# Fitting a nanobody to a helix and loop of the toxin RelE

How do you grip a surface where oily and charged groups lie side by side? Covering a nonpolar patch usually pays, but taking water away from a charge or a hydroxyl costs energy unless the binder supplies a new partner. That is the problem on the addiction module toxin RelE from Candidatus Woykebacteria, where a helical stretch and the adjoining loop mix aromatic rings, leucines and prolines with arginines and glutamates.

The target sequence: MKIFVDSRIESFLDKLTSVEKARLRRYRKLLEEYGLFLPEPYLKKLGKDLWELRPGNVRILFTGKKDKIIFAHAFY

The starting binder, a nanobody (VHH): QVQLQESGGGLVQAGSSLRLACAATGSIFKIDIMGWYRQAPGKQRGMVAIILTNGRAKYADSVKGRFTISRDNAKNTVYLQMNSLKPEDTATYYCHALILFDPNNPDDYGLYWGQGTQVTVSS

Every structure and binding outcome described here is a computational prediction, with no measurement behind it. Residues are numbered sequentially along each chain, not by an antibody scheme. Each mutant is built on and compared with the best design so far, called the reference.

## The face opposite target Tyr34 and Phe37

What does L111E do, putting a charge in the binder's third binding loop, CDR3?

Result: Predicted binding is essentially unchanged, and the starting design stays the reference. Leucine and glutamate alike only graze target Tyr34. Elsewhere, binder Ile33 leaves target Phe37, and the hydrogen bonds from binder Tyr37 to target Glu33 and from binder His96 to target Tyr34 disappear. The contacts do not explain why these losses carry no evident cost.

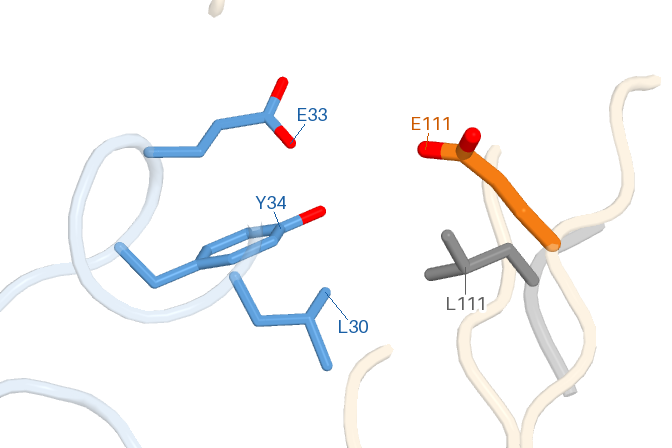
L111E near target Leu30, Glu33 and Tyr34, with the old side chain in gray, the new one in orange and target residues in blue. Only one of the repeated predictions is pictured each time, with dashes for its possible hydrogen bonds; the text counts only contacts that most of the models share.

How about a positive charge in CDR1, with I33R?

Result: This substitution is predicted to diminish binding sharply. Binder Ile33 rests against target Tyr34 and Phe37, whereas the mutant has no reliable placement on the target. A long, charged side chain probably fits poorly between these rings.

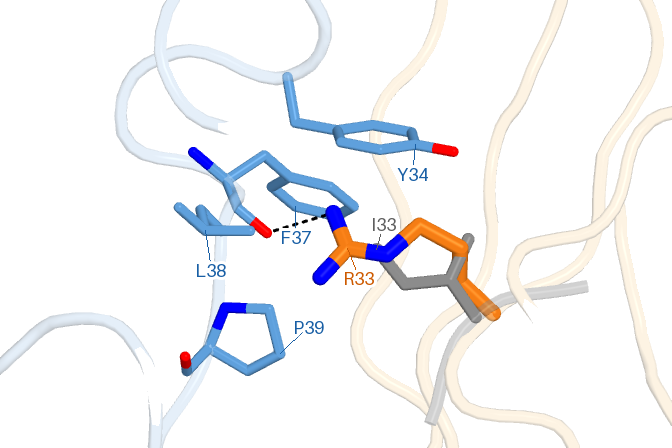
I33R beside target Tyr34, Phe37, Leu38 and Pro39.

What comes of adding aromatic rings to CDR2 and CDR3 with K58F+L98W?

Result: The pair is predicted to diminish binding greatly. In the reference, binder Lys58 lies against target Phe37 and binder Leu98 against target Tyr34. No trustworthy complex emerges for the mutant. The rings may be too bulky, but neither can be blamed individually.

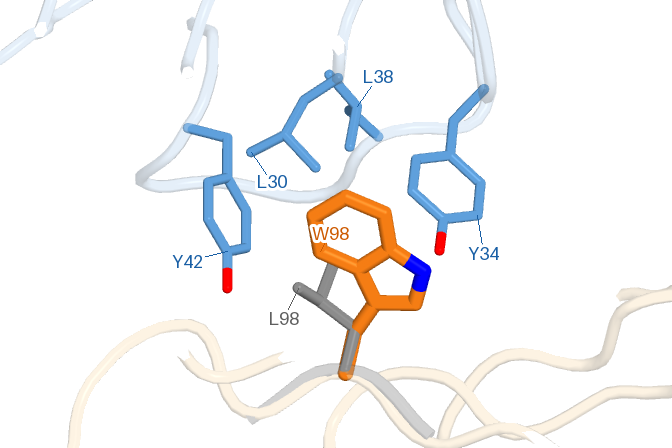
L98W, with the mutant laid onto the reference pose, near target Leu30, Tyr34, Leu38 and Tyr42.

And I33V+L52I, which keeps both side chains aliphatic?

Result: Predicted binding is diminished. Binder Leu52, in CDR2, normally covers target Phe37 and Pro39, sharing that ring with binder Ile33. Valine removes a carbon and isoleucine moves a branch, and the mutant cannot be positioned with confidence. Shape seems to matter here as well as oiliness.

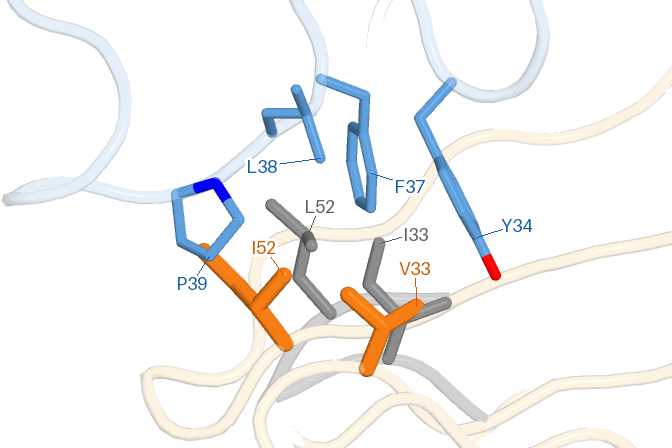
I33V+L52I facing target Tyr34, Phe37, Leu38 and Pro39.

What happens when I51Y+Y109D adds a tyrosine to CDR2 and removes one from CDR3?

Result: This mutant is predicted to diminish binding. Binder Ile51 hardly reaches target Phe37, while binder Tyr109 lies against target Arg26 and Leu30. Aspartate could attract the arginine but offers leucine little, so losing the ring is a plausible cause. With both substitutions present and the new pose uncertain, that remains a guess.

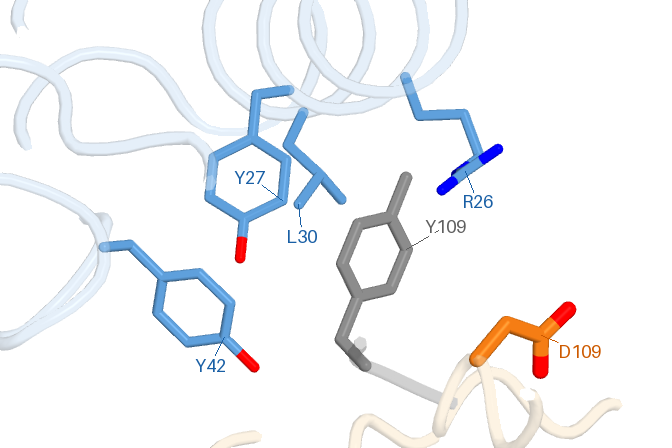
Y109D, with the mutant laid onto the reference pose, near target Arg26, Tyr27, Leu30 and Tyr42.

How does I33E+H96E fare, with acids in CDR1 and CDR3?

Result: Binding is predicted to diminish steeply. Binder Ile33 and His96 both press on target Tyr34, and the histidine also hydrogen-bonds to it. The mutant finds no dependable pose, perhaps because carboxylates are costly to bury against an aromatic surface.

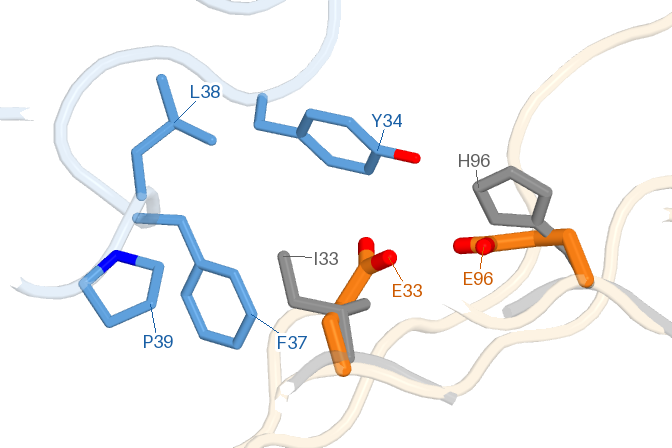
I33E+H96E, laid onto the reference pose, beside target Tyr34, Phe37, Leu38 and Pro39.

What if the same positions take uncharged replacements, I33L+H96Y?

Result: These too are predicted to diminish binding sharply. No convincing arrangement replaces the old contacts with target Tyr34 and Phe37. Since neither substitution adds a charge, altered branching or the larger ring may be spoiling a close fit.

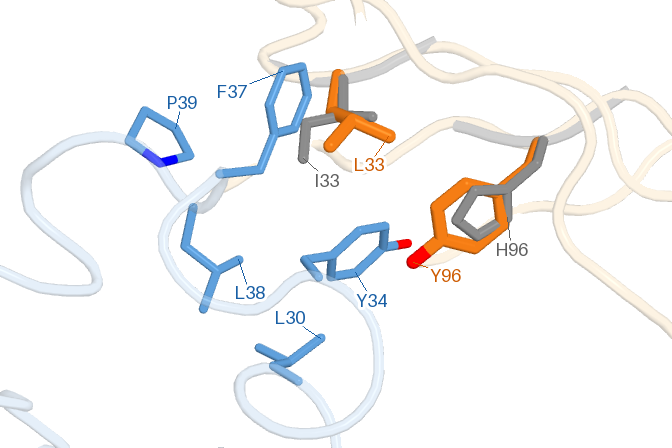
I33L+H96Y, laid onto the reference pose, among target Leu30, Tyr34, Phe37 and Pro39.

## The binding loops along the target's helix and loop

What is the effect of L100M+L111E, both in CDR3?

Result: The combination is predicted to boost binding, and it becomes the reference. Binder Leu100 lay against target Tyr42, and the more flexible methionine meets target Pro41 instead. Binder Glu111 now rests on target Leu30 and hydrogen-bonds to target Tyr34, using both its carbon stem and its polar tip.

The neighbors adjust. Binder Asp32 gains packing and a hydrogen bond with target Tyr42, and binder Ile33 trades target Phe37 for Pro39. Binder Phe101 leaves target Pro41, and binder Asp108 loses its salt bridge to target Arg26. Because L111E alone was neutral, L100M appears to matter, either by itself or in concert with the glutamate.

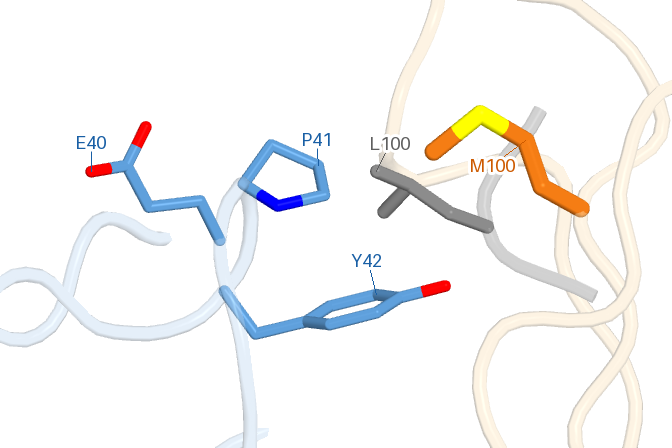
L100M next to target Glu40, Pro41 and Tyr42.

What does a longer side chain in CDR2, A57M, bring?

Result: It is predicted to diminish binding. Methionine skims target Phe37 just as alanine did. Meanwhile binder Leu98 loses target Tyr34, and the backbone of binder Asp107 loses its hydrogen bond to target Arg26. The added bulk apparently disturbs the fit without earning a contact.

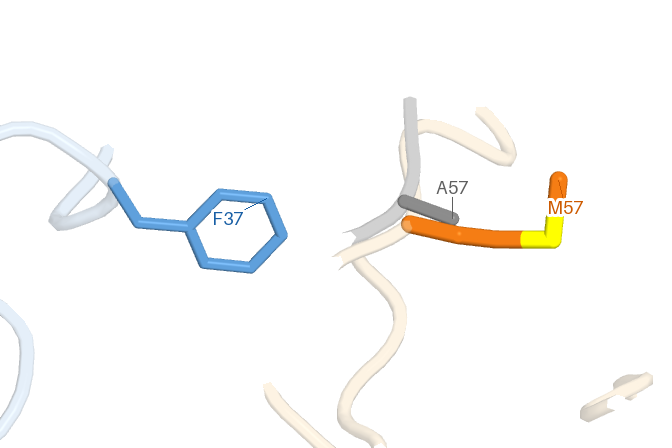
A57M alongside target Phe37.

How does CDR3 respond to an aromatic ring, with L98F?

Result: Predicted binding is greatly diminished. Binder Leu98 touches target Leu30, Tyr34 and Tyr42; phenylalanine loses Tyr42, and the whole binder shifts. Binder Met100 reaches target Tyr27, but binder Glu111 comes close to the like charge of target Glu33. That target glutamate loses its hydrogen bond from binder Tyr37, while binder Ile33 and His96 stop packing against target Pro39 and Tyr34, respectively. The damage may owe more to this shift than to the ring itself.

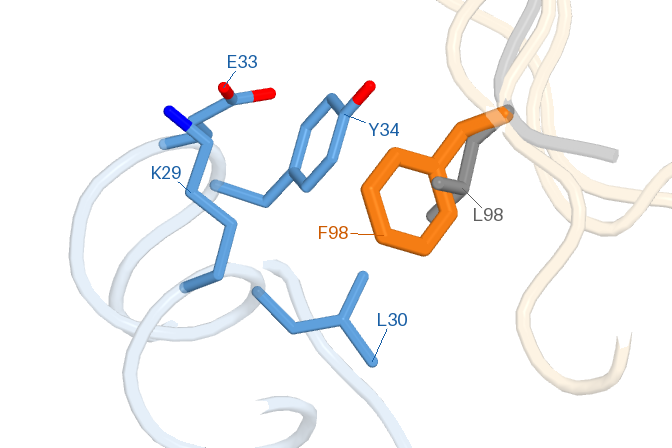
L98F, with the old binder laid onto the new pose, near target Lys29, Leu30, Glu33 and Tyr34.

What about I33L on its own?

Result: Moving this branch is predicted to diminish binding. Leucine keeps target Tyr34 but swaps Pro39 for Phe37, and binder Leu98 slips off target Tyr34. As the two side chains are isomers, isoleucine's advantage probably lies in its shape.

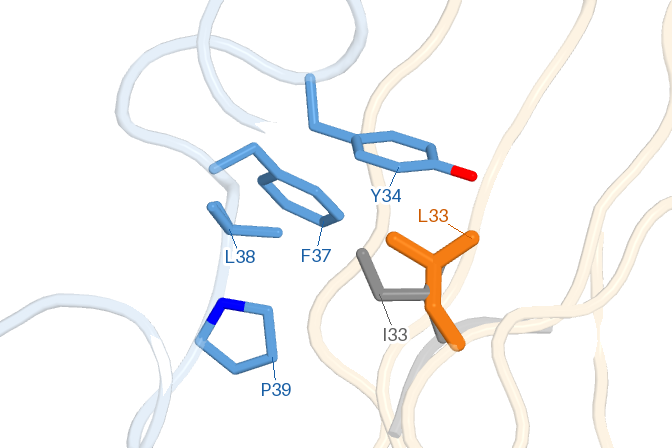
I33L against target Tyr34, Phe37, Leu38 and Pro39.

Where does D32Y+D107S lead, removing acids from CDR1 and CDR3?

Result: Together they are predicted to diminish binding. Binder Tyr32 spreads over target Pro39, Pro41 and Tyr42 without aspartate's hydrogen bond. Target Tyr42 gains a bond to the backbone of binder Pro106 but loses binder Leu98. Binder Ser107 hydrogen-bonds to target Arg23 and Tyr27, yet lacks aspartate's salt bridge to the former and packing against the latter. The missing charge pair is a reasonable suspect, though no mutant isolates it.

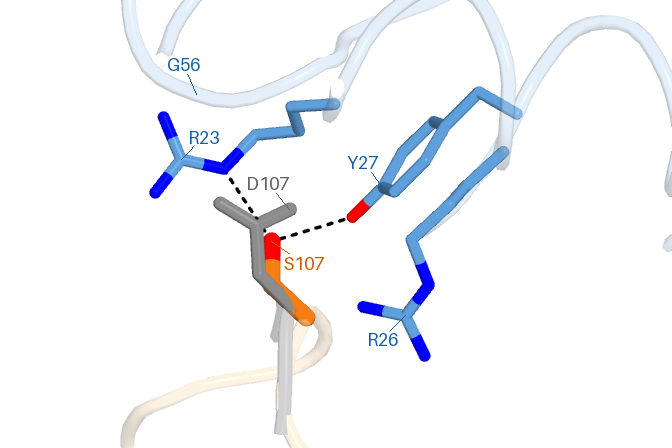
D107S among target Arg23, Arg26, Tyr27 and Gly56.

## Between target Tyr34 and Tyr42

What does a proline do in CDR3, as L98P?

Result: Binding is predicted to diminish severely. Proline keeps target Leu30 but gives up leucine's contacts with target Tyr34 and Tyr42. Binder Pro106 leaves target Pro41, and hydrogen bonds vanish between the binder's Asp107 backbone and target Arg26, and between binder Glu111 and target Tyr34. Proline's constrained backbone may reshape the loop.

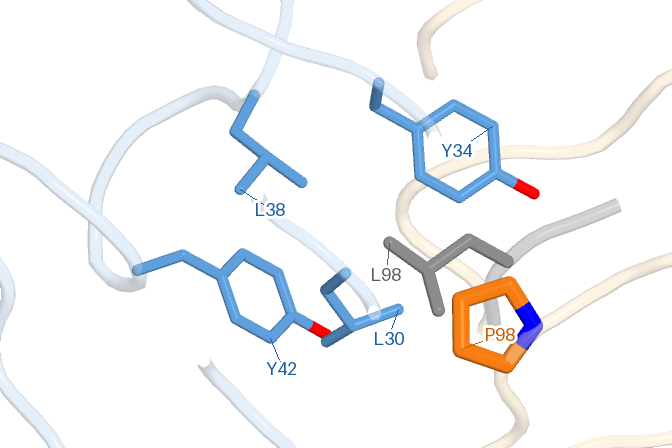
L98P near target Leu30, Tyr34, Leu38 and Tyr42.

And removing a CDR1 side chain altogether, with I33G?

Result: The substitution is predicted to diminish binding. Isoleucine's packing against target Tyr34 and Pro39 shrinks to a faint touch on Tyr34, which also loses its hydrogen bond with binder Glu111. A new bond from binder Asp107 to the backbone of target Gly56 seemingly cannot make up for the gap.

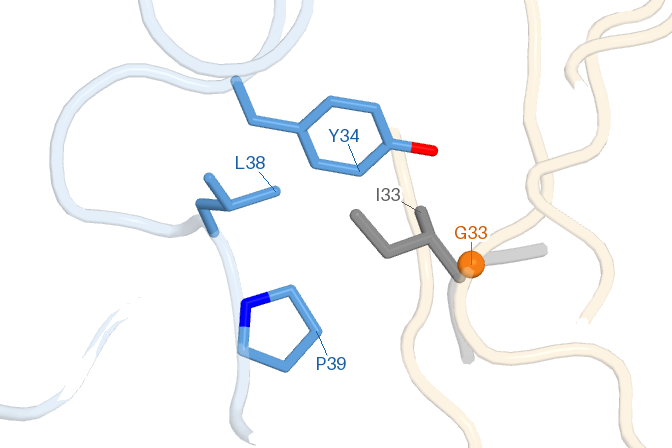
I33G opposite target Tyr34, Leu38 and Pro39.

How do rings in CDR1 and CDR3 fare in D32H+M100F?

Result: Predicted binding diminishes. Binder His32 contacts target Pro39 and Tyr42 without aspartate's hydrogen bond, and binder Phe100 only brushes Tyr42, abandoning methionine's contact with target Pro41. Target Tyr42 again gains a bond to the binder's Pro106 backbone and loses binder Leu98, while binder Glu111 loses its bond to target Tyr34. Either substitution could be responsible.

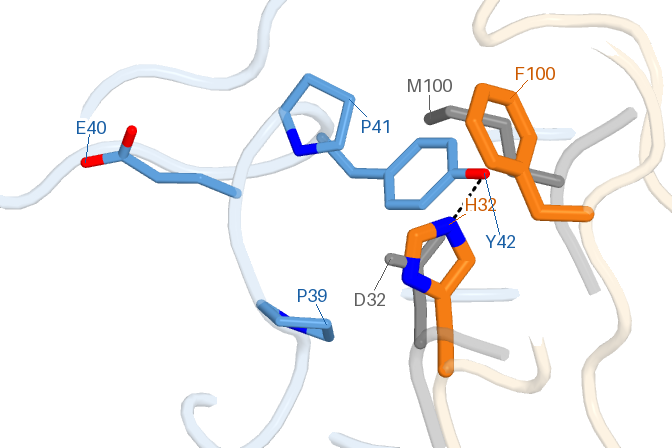
D32H+M100F along target Pro39, Glu40, Pro41 and Tyr42.

What follows when D32L replaces the CDR1 acid with a hydrocarbon?

Result: This is predicted to boost binding, and the mutant becomes the reference. Leucine still lies against target Tyr42, though it cannot hydrogen-bond as aspartate did, and binder Leu98 loses target Leu30 and Tyr42. The binder's Pro106 backbone now bonds to target Tyr42, but it also did so in the unsuccessful mutants carrying D32Y and D32H. One reading is that leucine covers the ring without the cost of burying a charge, while the backbone supplies the polar partner.

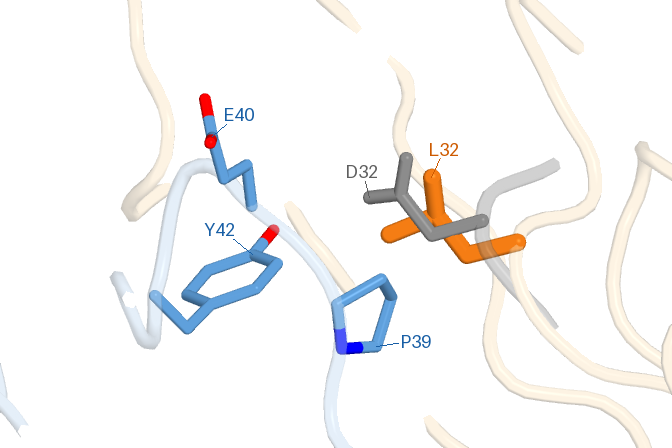
D32L beside target Pro39, Glu40 and Tyr42.

With binder Leu32 in place, what does L98F do?

Result: Predicted binding stays about level, so the reference keeps leucine. Phenylalanine retains target Tyr34 and adds Leu30 and Tyr42. Binder Leu32 also reaches target Pro39, and binder Pro106 settles against target Tyr42. Extra contacts evidently need not mean a better design. The same substitution was very costly alongside binder Asp32, so its effect depends on its surroundings.

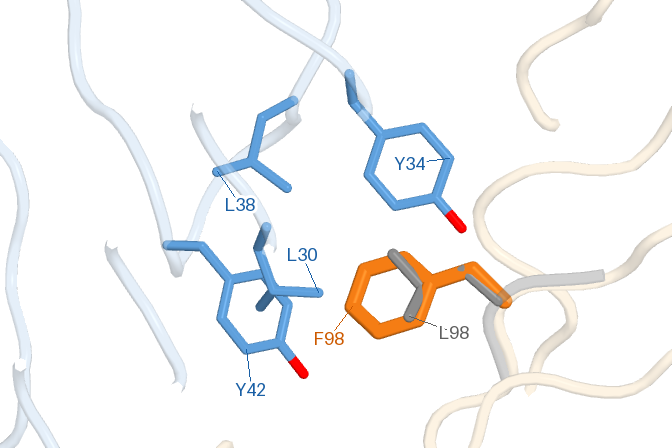
L98F among target Leu30, Tyr34, Leu38 and Tyr42.

## The whole interface

The best design carries D32L+L100M+L111E. Together these substitutions are predicted to boost binding greatly over the start, although confidence in the modelled interface is only moderate.

Its sequence: QVQLQESGGGLVQAGSSLRLACAATGSIFKILIMGWYRQAPGKQRGMVAIILTNGRAKYADSVKGRFTISRDNAKNTVYLQMNSLKPEDTATYYCHALIMFDPNNPDDYGEYWGQGTQVTVSS

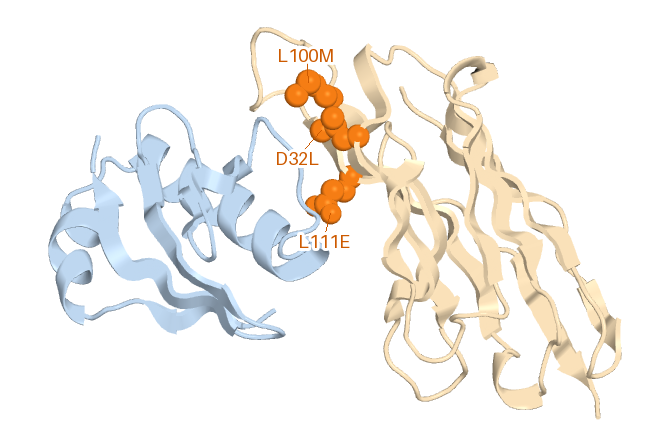
The final complex, with the target in pale blue, the binder in pale orange and the side chains changed by D32L+L100M+L111E as orange spheres.

The predictions favor a closely fitted, largely nonpolar center. Target Tyr34 is held by binder Ile33, His96 and Leu98, with hydrogen bonds to binder His96 and Glu111. Target Phe37 is covered by binder Ile50, Leu52, Arg56 and Lys58. Around target Pro41 and Tyr42, the favored binder side chains are medium-sized and nonpolar, Leu32 and Met100, with the binder's Pro106 backbone providing a hydrogen bond.

Along the helix, the favored design matches polar groups. Binder Asp107 pairs with target Arg23 and hydrogen-bonds to target Tyr27, binder Tyr37 bonds to target Glu33, and binder Tyr109 lays its ring across target Arg26, Leu30 and Tyr42.

The predictions argue for keeping isoleucine at binder position 33, where arginine, leucine and glycine each lose ground, and against proline at 98 or methionine at 57. Phenylalanine at 98 is neutral at best. Replacing binder His96, Asp107 or Tyr109 also looks risky, though that evidence comes only from paired substitutions. At the center of this site, the predictions favor a side chain of matching shape over one that is simply larger.